Designing a minibinder for a strand edge of NudC domain-containing protein 2

The edge of a β-sheet offers backbone amides and carbonyls that water already satisfies, so a binder gains little unless it replaces those hydrogen bonds with good geometry and also suits the neighbouring side chains. On NudC domain-containing protein 2, the target here, those neighbours mix acidic, hydroxyl-bearing and hydrophobic groups. All structures and outcomes described below are computed, and none has been tested in the laboratory.

Target sequence: MSAPFEERSGVVPCGTPWGQGYQTLEEVFIEVQVPPGTRAQDIQCGLQSRHVALAVGGREILKGKLFDSTIADEGTWTLEDRKMVRIVLTKTKRDAANCWTSLLESEYAADPWVQDQMQRKLTLERFQKENWGLNSSSCT

Starting binder sequence: MEKEISLQIFEDGNVLLRIDIIDGNYYLYEPPSPEPRKISKREFRRIMRRYPRAGRRLLRQLERILQ

Here is the predicted structure of the unmutated complex.
Amino acid sequence: MSAPFEERSGVVPCGTPWGQGYQTLEEVFIEVQVPPGTRAQDIQCGLQSRHVALAVGGREILKGKLFDSTIADEGTWTLEDRKMVRIVLTKTKRDAANCWTSLLESEYAADPWVQDQMQRKLTLERFQKENWGLNSSSCT
Amino acid sequence: MEKEISLQIFEDGNVLLRIDIIDGNYYLYEPPSPEPRKISKREFRRIMRRYPRAGRRLLRQLERILQ
Repeated sequence: MSAPFEERSGVVPCGTPWGQGYQTLEEVFIEVQVPPGTRAQDIQCGLQSRHVALAVGGREILKGKLFDSTIADEGTWTLEDRKMVRIVLTKTKRDAANCWTSLLESEYAADPWVQDQMQRKLTLERFQKENWGLNSSSCT
Repeated sequence: MEKEISLQIFEDGNVLLRIDIIDGNYYLYEPPSPEPRKISKREFRRIMRRYPRAGRRLLRQLERILQ
């Protein structure tokens, strides 16, 4: 194996009490750890353009107004091995200037260092996308 | 291996469908029907392709989960 690379190459995760979140230019990812043995029927998940709600077995894990709007019909979630819920949302604004510095409008903000790293990553991603072929060799 | 994966697709903020994958068997739930319908893997892939963004994303996630 080559040298270890960053977990989820190309993303800057922001930790939360229940898991973590991260983003790309176009998508927001929310990963929530749930009790082992959790089943799909125990999951209540609502995904709307500007709101998210997740409860497991009636216990609210996450609920609130998203930092920015998403395309509601493209939101999805999975329950993986009965211990992690992964939510994926599609941003409506794909510009690097639209970096989500928090998951919700009023909660789960990244600290300033992580916010700066997130912004730098999105700026680079936008540059690479706009200059396809010039920087593709930097990806392993 | 005892993999159990559930996924949902939404339409206009409402649940459009859920698929449970249990030990290699696929079960489709389509509101308002309360009963699951067993489907083949081929039908599962066809359903996911009807939703080009959400379905492709889910297929990629499934590949990662099963690695």

The 67-residue binder lays its first strand along target residues Trp77 to Asp81, while its second helix reaches target Glu27, Glu74 and Val88. Each candidate edits the binder that is the running best and is compared with it.

The first candidate combines Lys3 to Tyr with Phe10 to Gln. Lys3, in the loop before the first strand, forms a salt bridge with target Asp81, and Phe10, within that strand, rests against target Leu47 and Trp77. The pair ranks far higher and becomes the running best. Tyr3 only grazes Asp81, whereas Gln10 keeps contact with Leu47, hydrogen bonds to the backbone of target Cys45 and Leu47, and pairs its own backbone with target Gly75. An amide plausibly satisfies polar groups that a phenyl ring cannot, although this comparison does not separate the two edits.

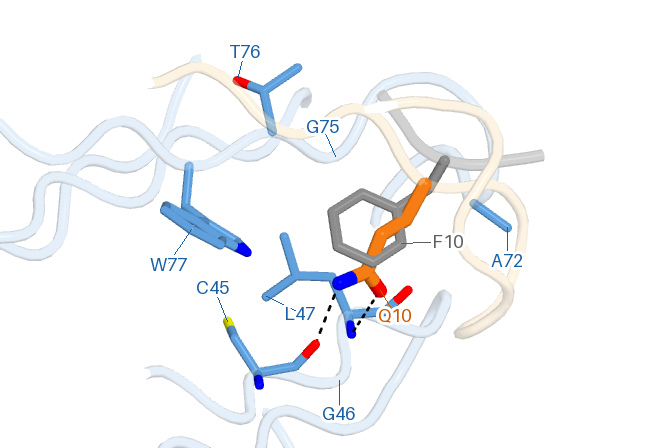
Phe10 to Gln, with the old side chain in gray, the new one in orange, and target residues including Cys45, Leu47 and Gly75 in blue. These views use one predicted model apiece and draw its polar contacts as dashes; the description keeps to bonds found in a majority of the models.

The next edit is Asp12 to Lys, in the loop after the first strand, where Asp12 lies against target Ala72 and shares a backbone hydrogen bond with it. This candidate ranks lower and is set aside. Lys12 finds no lasting partner, and the backbone bonds from binder Gln10 to target Gly75 and from binder Gly13 to target Leu47 disappear. Aspartate often stabilizes turns, and it may hold this loop in a shape that positions its neighbours.

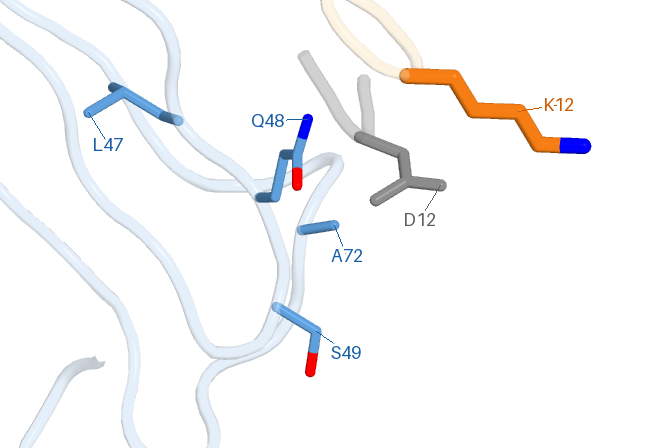
Asp12 to Lys, near target Leu47, Gln48, Ser49 and Ala72.

Glu4 to Tyr alters the beginning of the first strand, where Glu4 pairs with the backbone of target Asp81 and forms a salt bridge with target Arg82. The candidate is predicted to bind far worse and is dropped. The binder shifts: Tyr4 settles against target Ala40 and Leu79 and takes over the backbone bond to Leu79, while binder Ser6 moves on to target Trp77. The strand appears to slip by two residues, perhaps because the ring favors a less polar setting.

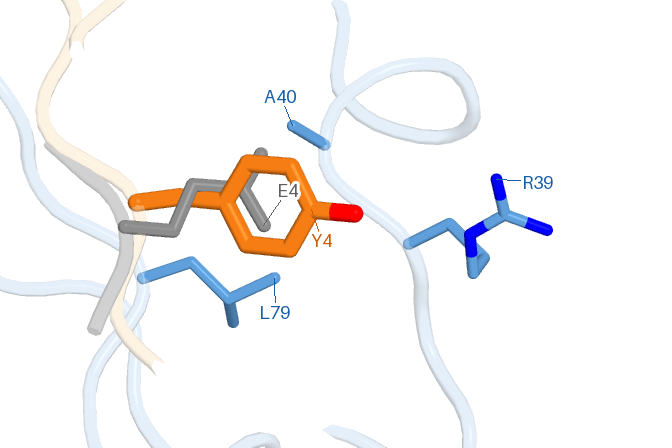
Glu4 to Tyr, with the old binder laid onto the new pose beside target Arg39, Ala40 and Leu79.

Another candidate joins Ser6 to Asp with Gln10 to Met. Ser6, also in the first strand, pairs with the backbone of target Leu79, and Gln10 bonds to target Cys45, Leu47 and Gly75. The result scores far below the running best, which stands. No reliable binding arrangement emerges, so new contacts cannot be read. Methionine lacks the amide and aspartate brings charge near a hydrophobic patch; either could be responsible.

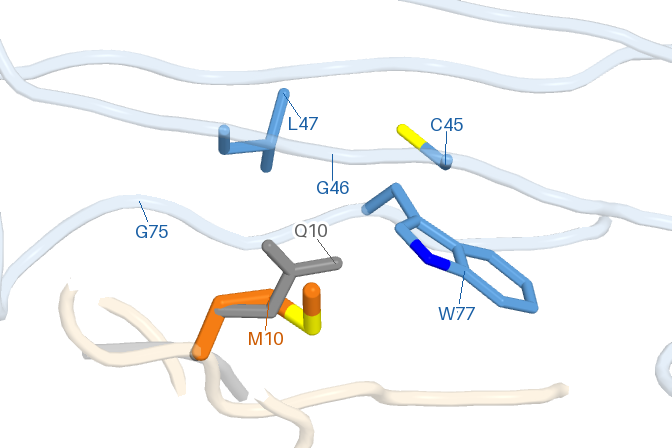
Gln10 to Met, with the variant laid onto the earlier design's pose near target Cys45, Leu47 and Trp77.

Gln10 to Val changes only the residue that bonds to the backbone of target Cys45 and Leu47. It is predicted to be severely damaging and is not kept. The binder cannot be placed with confidence, which suggests that a short, branched hydrocarbon is no substitute for the reach and hydrogen bonding of glutamine.

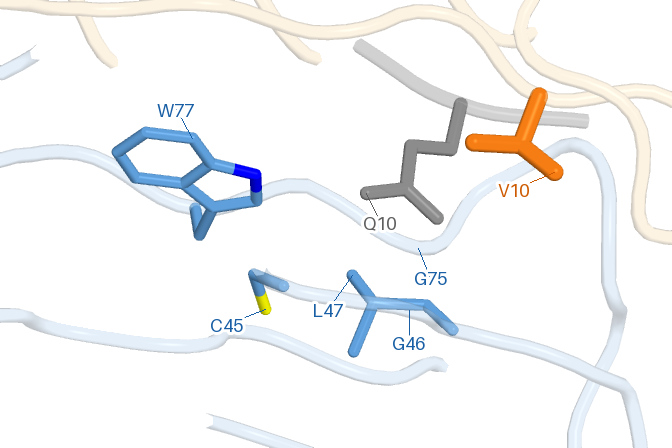
Gln10 to Val, beside target Cys45, Gly46, Leu47, Gly75 and Trp77.

Asp12 to Ser puts a small polar residue at the loop position that contacts target Ala72. The edit is expected to reduce affinity, so Asp12 stays. Ser12 merely brushes target Asp73, binder Gln10 loses its backbone bond to target Gly75, and binder Arg53 and Arg57 lose polar links to target Glu27 and Thr76, respectively. Since both serine and lysine fall short, the likely cause is the absence of aspartate more than the size of its replacement.

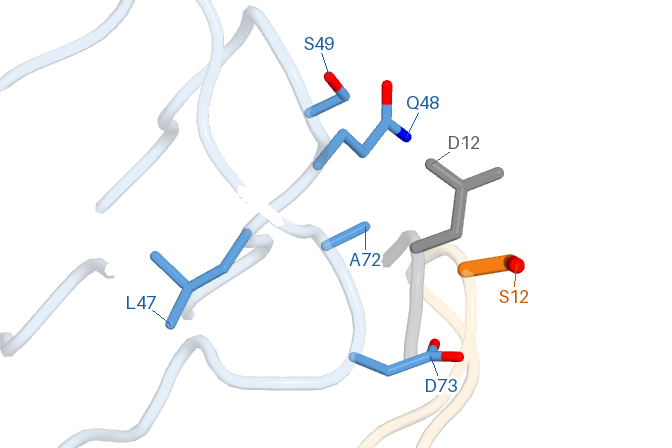
Asp12 to Ser, near target Ser49, Ala72 and Asp73.

Ser6 to Ala removes a hydroxyl from a strand residue whose contact is a backbone bond with target Leu79. This candidate is predicted to bind better and becomes the running best. Ala6 retains that bond and nestles against target Ala40 and Trp77. Elsewhere, binder Gln8 gains a hydrogen bond to Trp77 and binder Leu58 meets target Thr76, while binder Arg18 leaves Ala40. A methyl group probably suits this nonpolar patch better than a hydroxyl that must shed water.

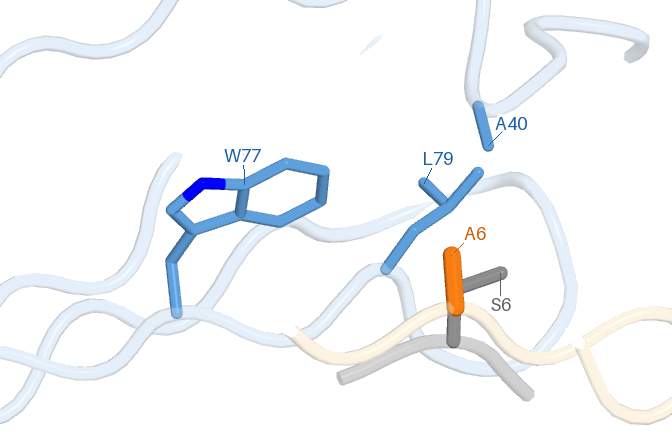
Ser6 to Ala, among target Ala40, Trp77 and Leu79.

In the second helix, Arg57 to Trp replaces a residue that forms a salt bridge with target Glu27 and lies against target Val88. Arg57 also hydrogen bonds to target Thr76 and Thr90 and to the target backbone at Glu74 and Val88. The candidate ranks far lower and is discarded. It yields no dependable model of the complex; a rigid, neutral indole presumably cannot reproduce the polar network of a guanidinium group.

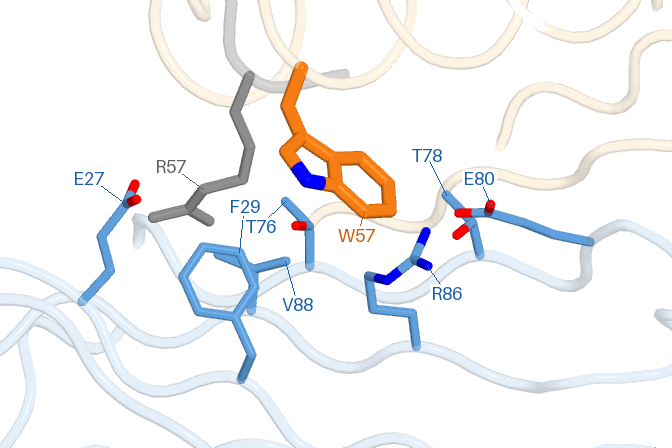
Arg57 to Trp, with target residues including Glu27, Phe29, Thr76 and Val88.

Tyr3 to Ile edits a loop residue that has no persistent contact with the target. It scores far below the running best and is not adopted. Ile3 makes only glancing contact with target Asp81, and binder Gln8 loses a hydrogen bond to target Trp77. These small differences do not account for so large a drop.

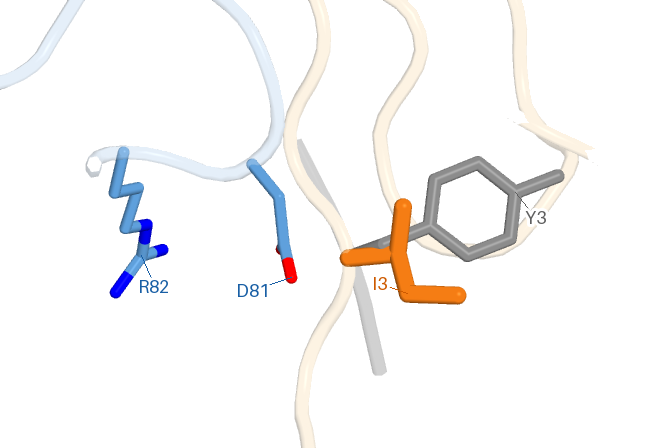
Tyr3 to Ile, near target Asp81 and Arg82.

Tyr3 to Leu gives the same largely unengaged position a side chain that branches farther from the backbone. This candidate ranks lower, and Tyr3 remains. Leu3 just skims target Asp81, with no other contact changes. Tyrosine is thus favored over both aliphatic residues, for reasons the interface does not reveal.

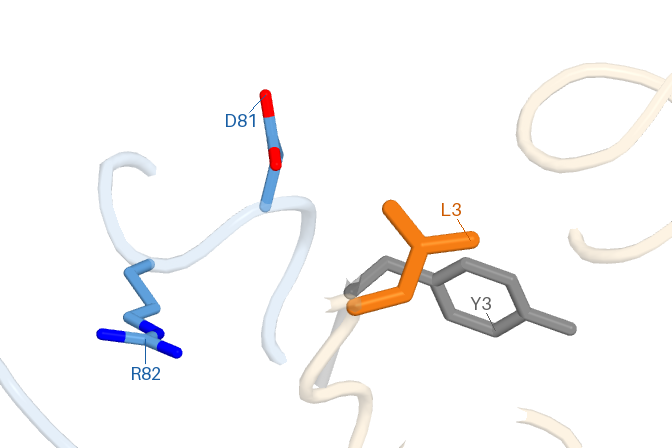
Tyr3 to Leu, near target Asp81 and Arg82.

Arg57 to Tyr places a phenol where arginine links target Glu27, Thr76, Thr90 and the nearby backbone. The edit is expected to reduce affinity sharply, so Arg57 is retained. Tyr57 leans on target Phe29 and Val88 but makes none of the former polar bonds. Binder Arg64 gains a salt bridge with target Glu80, yet the first strand loses contacts with target Gly75, Thr76 and Trp77. Together with the tryptophan result, this implies that aromatic packing cannot replace charge and hydrogen bond donors here.

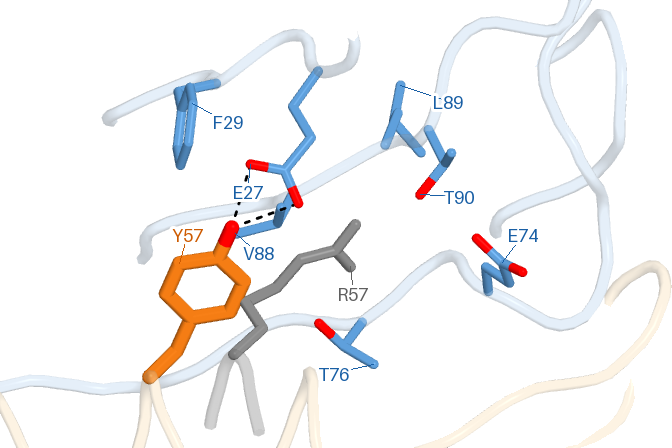
Arg57 to Tyr, with target residues including Glu27, Phe29, Val88 and Thr90.

Glu11 to Val changes the end of the first strand, where Glu11 touches target Asp73 and brings two negative charges together. The candidate is predicted to bind far worse and is left behind. Val11 still touches Asp73, without the repulsion, but binder Ala6, Gln8 and Arg53 lose contacts with target Ala40, Trp77 and Glu74, respectively. New packing by binder Arg18 and Gln61 evidently does not compensate. The local contacts leave the result unexplained, and glutamate may help indirectly.

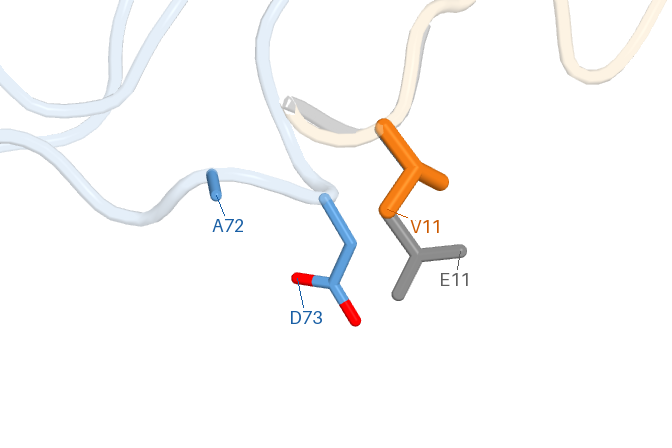
Glu11 to Val, beside target Ala72 and Asp73.

Gln8 to Glu adds a charge in the middle of the first strand, where Gln8 lies against target Trp77, pairs with its backbone and makes a further hydrogen bond to it. The edit is predicted to be advantageous and is carried forward. Glu8 keeps the same contacts, while binder Ala6 loses touch with target Ala40. A carboxylate might accept a stronger hydrogen bond from the indole, but the contacts alone do not explain the gain.

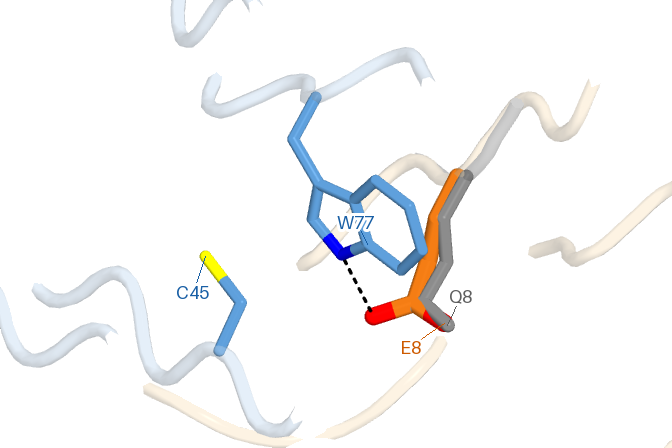
Gln8 to Glu, beside target Cys45 and Trp77.

Ala6 to Pro is then combined with Asp12 to Phe. Ala6 touches target Trp77 and pairs with target Leu79, while Asp12 bonds to the backbone of target Ser49 and Ala72. The combination ranks far lower and is rejected. Its position on the target is too uncertain to interpret. Proline lacks the backbone NH used in strand pairing, and phenylalanine removes an aspartate already seen to matter, so either edit or both may contribute.

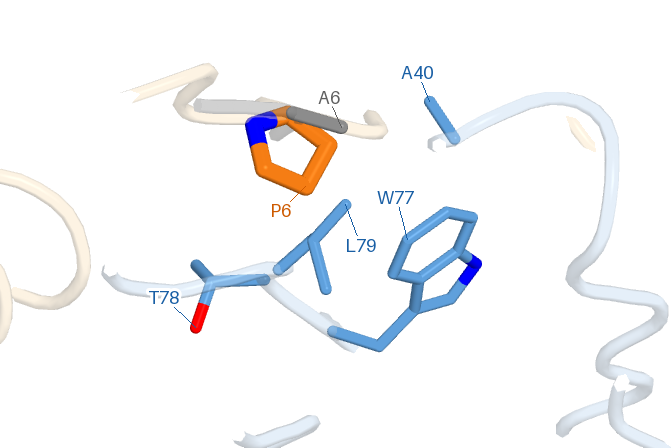
Ala6 to Pro, with the variant laid onto the earlier design's pose near target Ala40, Trp77, Thr78 and Leu79.

Arg18 to Ser shortens a residue of the second strand that rests on target Trp77. The edit is predicted to be tolerated, ranking about level with the running best, which is kept. Ser18 has no stable contact with the target, suggesting that the arginine's packing adds little.

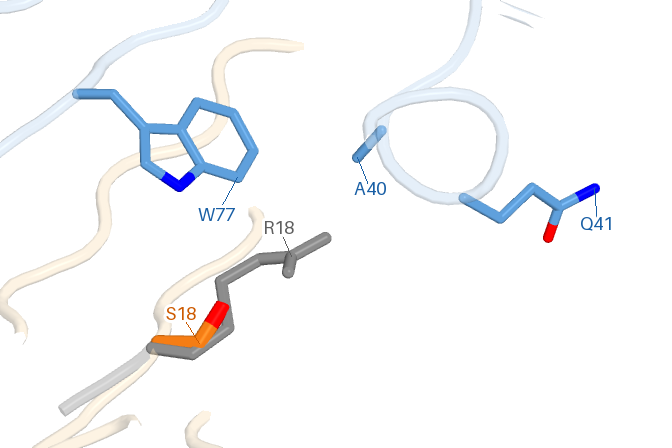
Arg18 to Ser, near target Ala40, Gln41 and Trp77.

Gln10 to Asp substitutes a shorter, acidic side chain for one that fits against target Gly46 and Leu47 and bonds to the target backbone at Cys45 and Leu47. The candidate scores far below the running best and is not retained. No trustworthy bound structure results. Like valine and methionine, charged aspartate has no side-chain hydrogen bond donor, so the site probably needs an amide at the proper distance, and polarity alone seems insufficient.

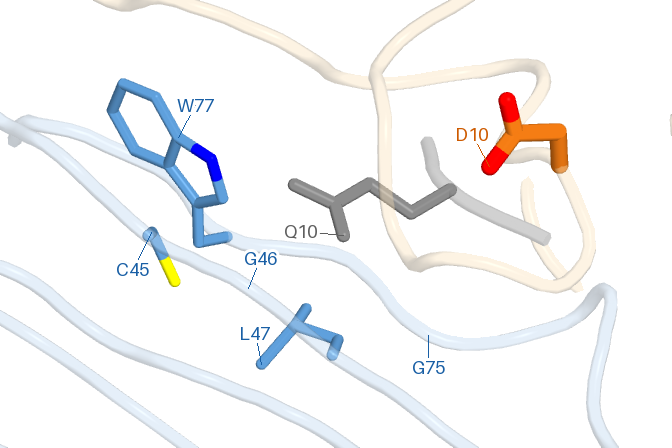
Gln10 to Asp, with the variant laid onto the earlier design's pose near target Cys45, Gly46 and Leu47.

The best design overall carries Lys3 to Tyr, Ser6 to Ala, Gln8 to Glu and Phe10 to Gln. It ranks far higher than the start, and its interface is predicted with confidence.

Final binder sequence: MEYEIALEIQEDGNVLLRIDIIDGNYYLYEPPSPEPRKISKREFRRIMRRYPRAGRRLLRQLERILQ

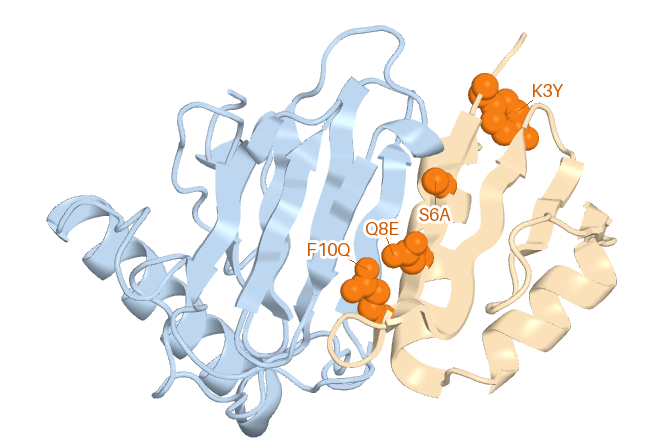
The whole final complex, with the target in pale blue, the binder in pale orange, and side chains that differ from the start as orange spheres.

For this target, the predictions favor a binder strand that pairs with the backbone of target Gly75, Trp77 and Leu79. Along it they prefer a small nonpolar alanine at position 6, glutamate at position 8 against target Trp77, and glutamine at position 10 to reach the backbone of target Cys45 and Leu47. Aspartate at binder position 12 appears to support the adjoining loop, and arginine at position 57 ties the helix to target Glu27 and the surrounding threonines and backbone. The predictions also favor keeping binder Glu4, which forms a salt bridge with target Arg39 in the final model, as well as binder Tyr3 and Glu11, whose roles are unclear; binder Arg18 seems dispensable. They disfavor aromatic replacements at position 57, tyrosine at position 4, loss of the amide at position 10 or of the aspartate at position 12, and the branched aliphatic residues tried at positions 3 and 11, even where such an edit relieves an apparent charge clash.